# Mutating a minibinder against glutathione S-transferase

The target is glutathione S-transferase from Fabales: MASNQEEVVLLGVIRSPFVCRVKIALKLKGVEYKYVEEDLSNKSDLLLKYNPVHKKVPVFVHNGKPIAESLVIVEYIDNIWKHNPILPSDPYQRALARFWSKFIDDKVVVAAWTAVFTVDEKEREKNSEESLEALQFLENER

The starting binder: SKNKFIYIMSALTVIFRAMKSSEKKEELIDAFMKAVKKMAKDGDDDEGHKEFADALEKIADKEDGPLSEVLKDLAEELRQ

Predicted structure:
């Protein structure tokens, strides 16, 4: 038995930054999808305290086949719907794009997260400087 | 409200990759840096969201197609 011809489902949690990446990729491709809200309420306080990275969502289901990890999903979307490419075709440039995605996650997003949730003004300004330094490095390597 | 900025920021990785113009990429980075500086001084507030949203719309007006639409959608989300 074949699945429905256009099963495109995104499982996520509202306000997940990683789910947002997938929603944007689908919008860039003009792909319609069904969104299913997951319930992670038992871990919400722990997730905020532990790490902003959500390991369980997003999950992208394409014709019955589930795929996890937001940037893996974005690449899958980019490979299936080839118009308006998100990643370059050249292998070296693709590797650099992946490197800078990890750099952004590890340095820029974490520093900005800390700045948003830090009450002390001195500490907040320090974390902002770290974000700015990371972005300047990224700009110099483009 | 506090999570809106982080929500949008993780999306910028995909947008940054999709942009082809070095000038527009620099403009996005500048808007982001300005938003982070304001947050560091004043905290995460509606004025900072509005300023970042205004910057995203300016970039969107220079883009065509779905990237422009995505930038406008993100700006609208920041304003709410």
């Amino acid at each position: 038995m074949a699945s429905n011809q256009e099963e495109v489902v995104l499982l996520g949690v509202i306000r997940s930054p990683f789910v947002c990446r997938v929603k944007i990729a689908l919008k860039l491709k003009g792909v319609e999808y069904k969104y299913v809200e997951e319930d992670l309420s038992n871990k919400s306080d722990l997730l905020l305290k532990y790490n902003p990275v959500h390991k369980k969502v997003p999950v992208f289901v394409h014709n019955g086949k589930p795929i996890a990890e937001s940037l893996v999903i974005v690449e899958y979307i980019d490979n299936i719907w080839k118009h308006n490419p998100i990643l370059p075709s050249d292998p070296y440039q693709r590797a650099l794009a992946r490197f800078w995605s990890k750099f952004i996650d590890d340095k820029v997003v974490v520093a900005a997260w800390t700045a948003v949730f830090t009450v002390d003004e001195k500490e907040r300004e320090k974390n902002s400087e770290e974000s700015l330094e990371a972005l300047q490095f990224l700009e110099n390597e483009r | 409200s506090k999570n809106k900025f982080i929500y949008i920021m993780s999306a910028l990785t995909v947008i940054f990759r999709a942009m082809k113009s070095s000038e527009k990429k620099e403009e996005l980075i500048d808007a982001f840096m300005k938003a982070v500086k304001k947050m560091a001084k004043d905290g995460d507030d509606d004025e900072g969201h509005k300023e970042f949203a205004d910057a995203l719309e300016k970039i969107a007006d220079k883009e065509d197609g779905p990237l422009s639409e995505v930038l406008k959608d993100l700006a609208e989300e920041l304003r709410q």

Every structure and outcome here is a computed prediction, with no affinity measurements behind it.

## Round 1: leucine in place of Arg17

The binder's Arg17 rests against target Ile86 and Leu87 and hydrogen-bonds to Ser101 and the Ala97 backbone. Is leucine likely to make the binder stickier?

Prediction: Yes, likely stickier.

Leucine gives up the hydrogen bonds but packs against target Ile86, Leu87 and Ala97. This greasy patch probably prefers a hydrocarbon to a partly buried charge. The mutant becomes the incumbent.

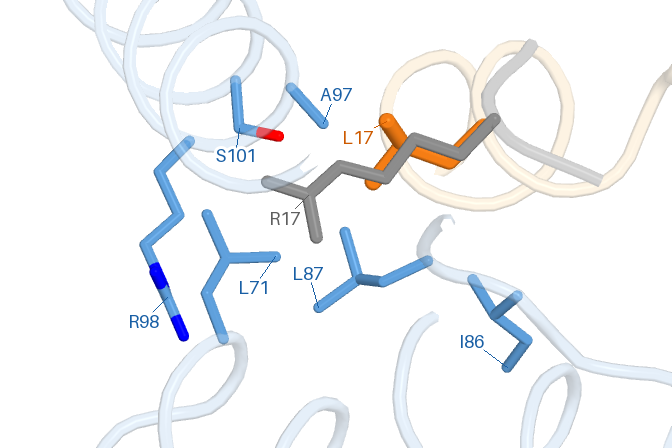
Leucine in place of Arg17 near target Ile86, Leu87, Ala97 and Ser101, with the old side chain gray, the new orange and target residues blue. Here and below, any dashes link polar atoms that lie close in one sampled model; the text goes by what most predictions agree on, which may be fewer bonds.

## Round 2: glutamate in place of both Ser22 and Lys25

Binder Ser22 grazes target Arg142, while Lys25 has no lasting partner. Can these mutations be regarded as beneficial?

Prediction: No, they are detrimental.

Glu25 forms a salt bridge with target Arg142, but Glu22 finds nothing and binder Tyr7 and Thr13 lose some packing. An exposed ion pair may be too little compensation.

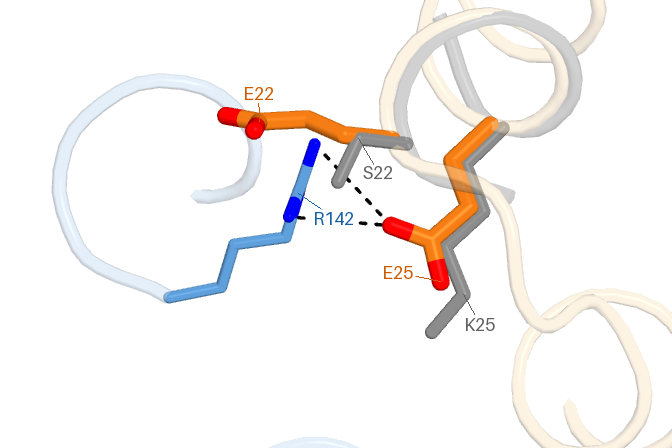
Glutamates in place of Ser22 and Lys25, with target Arg142.

## Round 3: phenylalanine in place of both Ile6 and Asp30

Binder Ile6 touches target Trp113 and Phe117, and Asp30 sits near the similarly charged target Glu139. Is binding enhanced?

Prediction: Yes, enhanced.

Phe6 keeps both aromatic neighbors and adds target Pro17. Phe30 makes no stable contact but removes a charge repulsion. Either could explain the gain, and both join the incumbent.

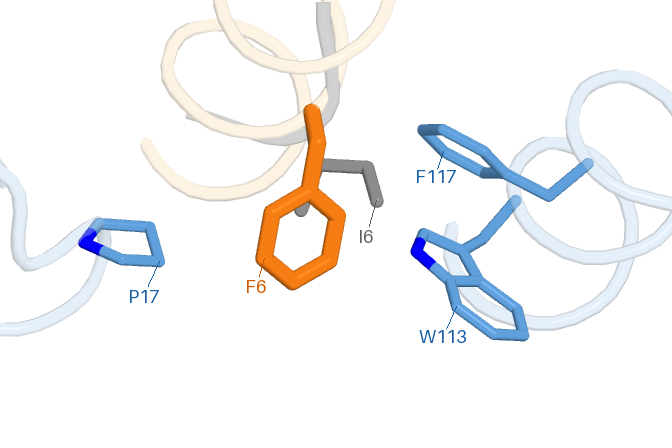
Phenylalanine in place of Ile6, with target Pro17, Trp113 and Phe117.

## Round 4: asparagine in place of Lys2, threonine in place of Leu17

Binder Lys2 lies on target Val116 and Phe117, and Leu17 on Ile86, Leu87 and Ala97. Is this variant going to bind worse?

Prediction: No, about equally.

Asn2 lets go, while Thr17 still reaches target Ile86 and Leu87. New packing by binder Val14 and Ala18 may offset the losses. The incumbent stays.

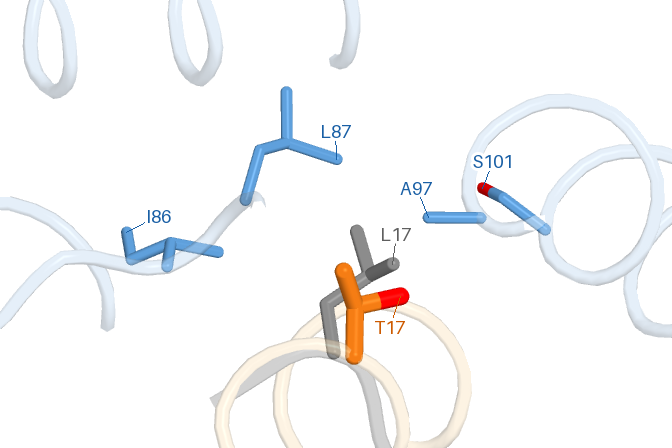
Threonine in place of Leu17, with target Ile86, Leu87, Ala97 and Ser101.

## Round 5: tryptophan in place of Tyr7, aspartate in place of Ala40

Binder Tyr7 spans target Arg15, Ser16, Pro17 and Cys20, and Ala40 meets Ala115. Is the pair likely to make the binder stickier?

Prediction: No, likely less sticky.

Trp7 retains only target Cys20, and Asp40 trades its packing for a salt bridge with Arg124. Either larger side chain may fit poorly.

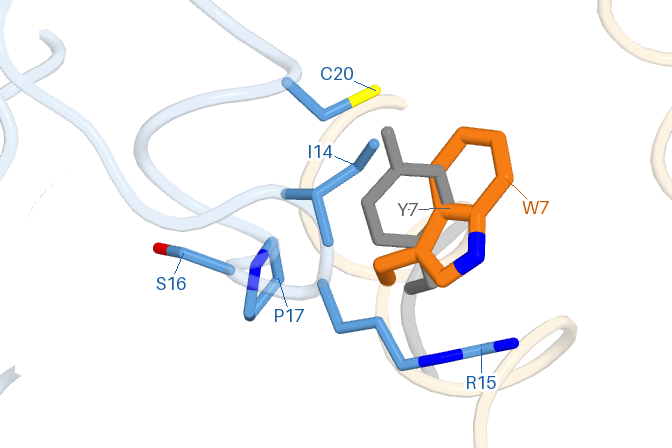
Tryptophan in place of Tyr7, with target Arg15, Ser16, Pro17 and Cys20.

## Round 6: glycine in place of Ser10, proline in place of Thr13

Binder Ser10 touches target Pro17 and hydrogen-bonds through its backbone to Arg21. Thr13 meets target Leu71 and Ser101 and hydrogen-bonds to Asp105. Can these mutations be considered beneficial?

Prediction: Yes, they are beneficial.

Gly10 preserves the backbone bond, Pro13 settles on target Ile104, and binder Val14 gains target Val74. Both new residues usually destabilize helices, but here they may allow a closer fit. Both are carried forward.

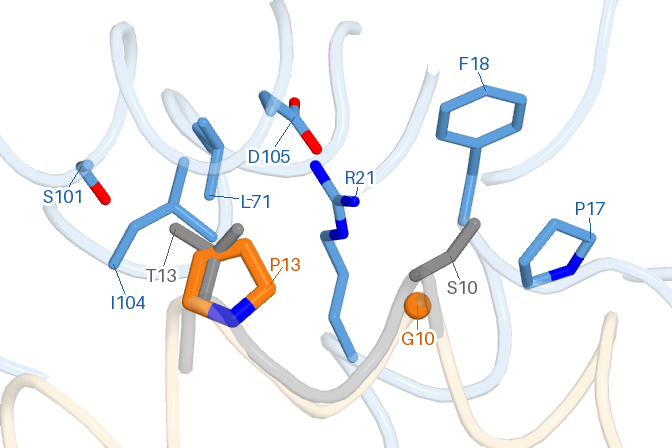
Glycine in place of Ser10 and proline in place of Thr13, with target Pro17, Arg21 and Ile104.

## Round 7: leucine in place of Phe6, isoleucine in place of Phe16

Binder Phe6 contacts target Pro17, Trp113 and Phe117, while Phe16 leans on Ile104. Is binding enhanced?

Prediction: No, diminished.

Leu6 loses target Pro17, and Ile16 only brushes Trp100 and Ile104. The smaller side chains probably leave space unfilled.

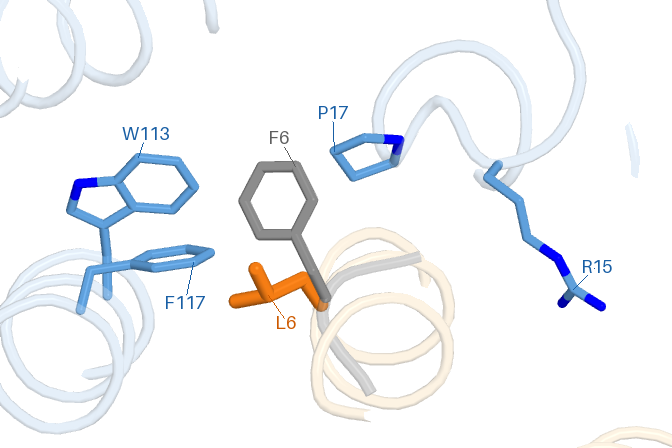
Leucine in place of Phe6, with target Pro17, Trp113 and Phe117.

## Round 8: arginine in place of Lys2, histidine in place of Ile15

Binder Lys2 rests on target Val116 and Phe117, and Ile15 skims Ile24. Is this variant going to bind worse?

Prediction: Yes, far worse.

Arg2 keeps its neighbors and adds a hydrogen bond to the target's Val116 backbone, while His15 still skims Ile24. These contacts do not explain the drop. Histidine might disturb the binder's own packing.

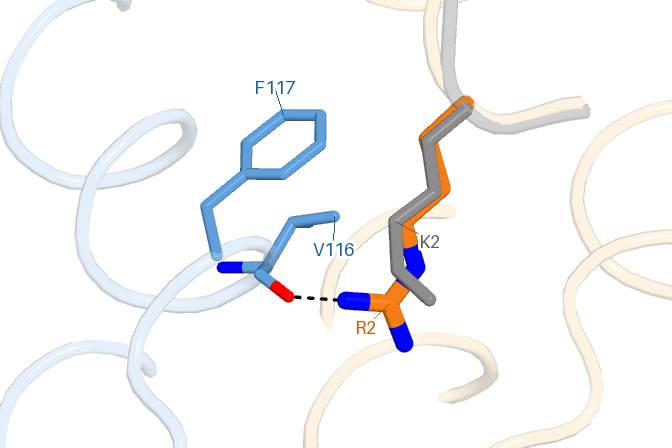
Arginine in place of Lys2, with target Val116 and Phe117.

## Round 9: tyrosine in place of both Lys41 and Leu67

Binder Lys41 has no regular target contact, and Leu67 touches target Leu28. Are the tyrosines likely to make the binder stickier?

Prediction: No, likely much less sticky.

Tyr41 reaches target Glu125, and Tyr67 keeps Leu28 while hydrogen-bonding to the Pro85 backbone. However, binder Leu12 loses target Ile104, and binder Lys20 loses its bond to Ile86. The added bulk may shift the binder.

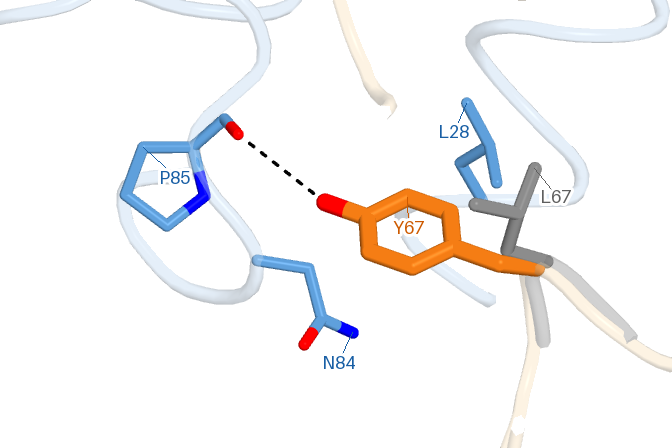
Tyrosine in place of Leu67, with target Leu28, Asn84 and Pro85.

## Round 10: glutamine in place of both Lys4 and Glu77

Both binder residues only graze target Arg15. Can these mutations be regarded as beneficial?

Prediction: No, they are inconsequential.

Neither glutamine holds a target contact, suggesting these positions are peripheral. The incumbent stands.

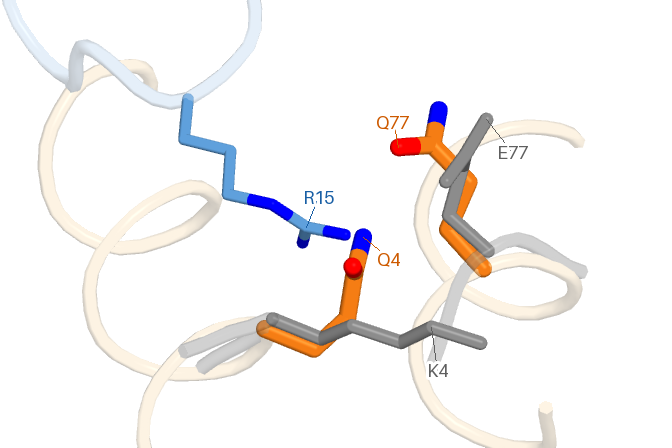
Glutamines in place of Lys4 and Glu77, with target Arg15.

## Round 11: phenylalanine in place of Tyr7, valine in place of Phe16

Binder Tyr7 covers target Arg15, Ser16 and Cys20, and Phe16 meets Ile104. Is binding enhanced?

Prediction: No, diminished.

Both replacements keep those partners, though binder Leu17 loses target Ile86. The missing hydroxyl or valine's smaller surface could be responsible.

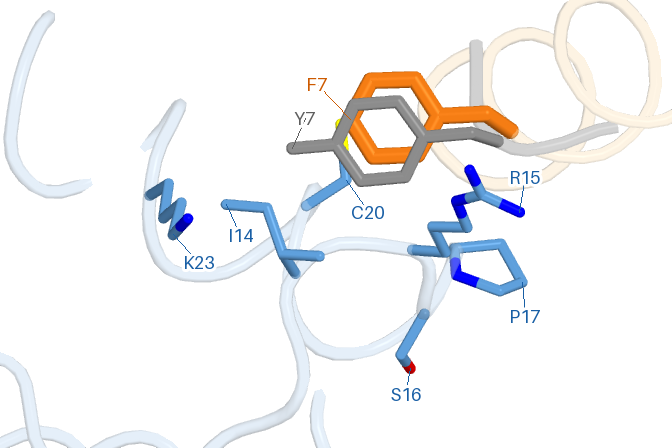
Phenylalanine in place of Tyr7, with target Arg15, Ser16 and Cys20.

## Round 12: methionine in place of both Val14 and Phe30

Binder Val14 nestles against target Arg21, Ala25 and Val74, while Phe30 brushes Leu135. Is this variant going to bind worse?

Prediction: Yes, worse.

Met14 adds target Ile86 and Met30 grazes Glu139, but binder Lys20 loses its hydrogen bonds to the target's Pro85 and Ile86 backbone. The longer Met14 may crowd that loop.

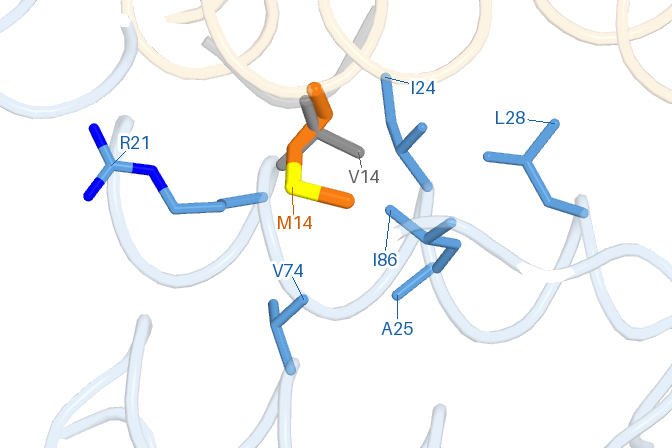
Methionine in place of Val14, with target Arg21, Ala25, Val74 and Ile86.

## Round 13: leucine in place of Pro13, tryptophan in place of Leu17

Binder Pro13 sits on target Ile104, and Leu17 on Ile86, Leu87, Ala97 and Ser101. Is the pair likely to make the binder stickier?

Prediction: No, likely less sticky.

Leu13 moves to target Leu71 and Ser101. Trp17 gains Trp100 and a hydrogen bond to Ser101 but loses Leu87. Binder positions 12, 13 and 16 all release target Ile104, suggesting that bulk displaces the helix.

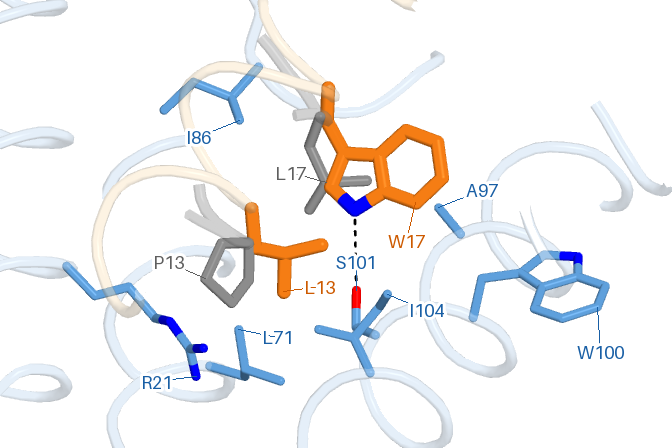
Leucine in place of Pro13 and tryptophan in place of Leu17, with target Leu71, Trp100, Ser101 and Ile104.

## Round 14: tyrosine in place of Ile29, leucine in place of Ala40

Binder Ile29 touches target Leu135. Ala40 meets target Ala115, its backbone hydrogen-bonding to Arg124. Can these mutations be considered beneficial?

Prediction: No, they are detrimental.

Tyr29 shifts to target Leu138 and Glu139, Leu40 shifts to Ser128, and binder Met9 and Val36 lose packing. As in round 5, position 40 may lack room, though neither round isolates it.

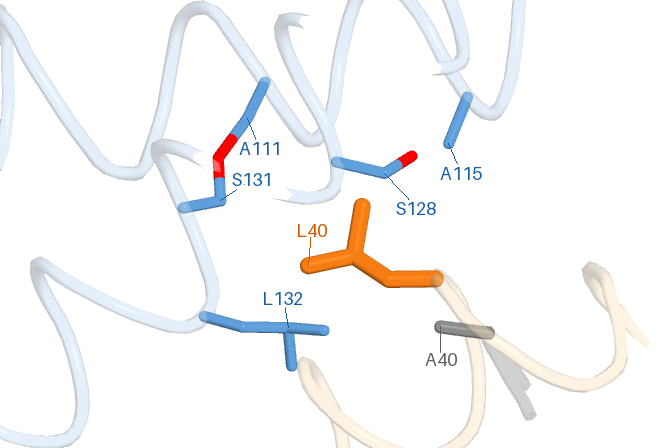
Leucine in place of Ala40 near target Ala115 and Ser128, with the old binder overlaid on the new pose.

## Round 15: asparagine in place of Gly10, serine in place of Lys20

The binder's Gly10 backbone hydrogen-bonds to target Arg21, and Lys20 to the backbone of target Pro85 and Ile86. Is binding enhanced?

Prediction: No, greatly diminished.

Asn10 keeps its bond and touches target Pro17, but Ser20 loses contact, and binder Leu12 leaves target Ile104. Losing the lysine anchor is a plausible cause, as is crowding at position 10.

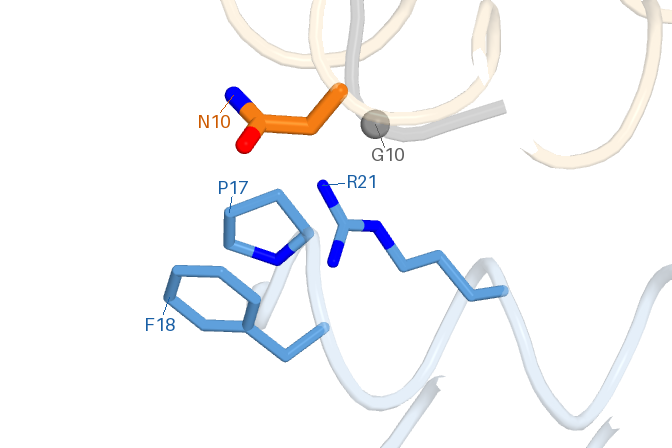
Asparagine in place of Gly10, with target Pro17, Phe18 and Arg21.

## Round 16: methionine in place of Lys2, glutamine in place of Lys41

Binder Lys2 lies against target Val116 and Phe117, while Lys41 has no settled target partner. Is this variant going to bind worse?

Prediction: No, about equally.

Met2 keeps the same neighbors, and Gln41 skims target Ser128. Neither positive charge seems essential, and the incumbent remains.

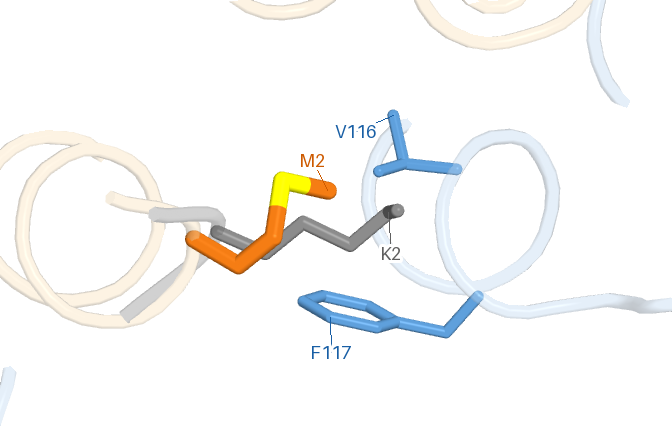
Methionine in place of Lys2, with target Val116 and Phe117.

## Round 17: leucine in place of Phe6, tryptophan in place of Phe16

Binder Phe6 touches target Pro17, Trp113 and Phe117, and Phe16 touches Ile104. Is the pair likely to make the binder stickier?

Prediction: No, likely unchanged.

Leu6 again loses target Pro17, but Trp16 packs against both Trp100 and Ile104. Round 7 differs only in having isoleucine at 16, so tryptophan appears the better fit there. The incumbent is retained.

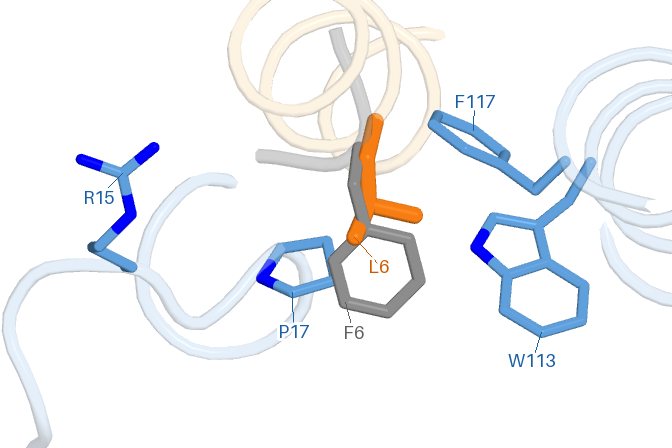
Leucine in place of Phe6, with target Pro17, Trp113 and Phe117.

## What this target wants

The best design emerges in round 6, carrying Phe6, Gly10, Pro13, Leu17 and Phe30. It is predicted to bind far better than the start, with a confidently modelled interface.

Its sequence: SKNKFFYIMGALPVIFLAMKSSEKKEELIFAFMKAVKKMAKDGDDDEGHKEFADALEKIADKEDGPLSEVLKDLAEELRQ

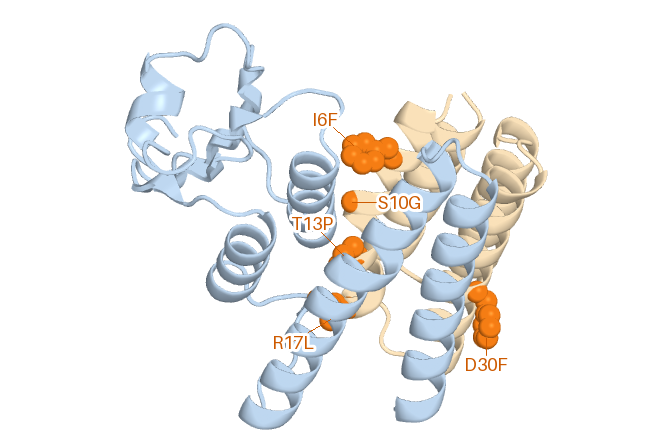
The final complex, with the target pale blue, the binder pale orange and side chains that differ from the start as orange spheres.

The predictions favor a close, largely nonpolar fit along the binder's first helix. Leucine at 17, against target Ile86, Leu87 and Ala97, is the only gain tested alone. The other preferences are inferred from paired mutations: Phe6 beside target Trp113 and Phe117, Tyr7 over Arg15, Ser16 and Cys20, compact residues at 10, 13 and 14, and an aromatic at 16 against Ile104. Binder Lys20 supplies the reach to hydrogen-bond with the target's Pro85 and Ile86 backbone.

In the model, the second helix adds hydrophobic contacts through Ile29, Phe32, Met33, Val36 and Met39, with a small residue favored at 40. Binder Leu67, Val70 and Leu74 cover target Ile24 and Leu28, and binder Glu26 and Asp73 pair with target Arg142 and Lys27.

The predictions discourage bulk at binder positions 13, 14, 17, 40 and 67, histidine at 15, and shortening 16 or 20. They also give no reward for a new salt bridge or hydrogen bond that comes at the cost of existing packing.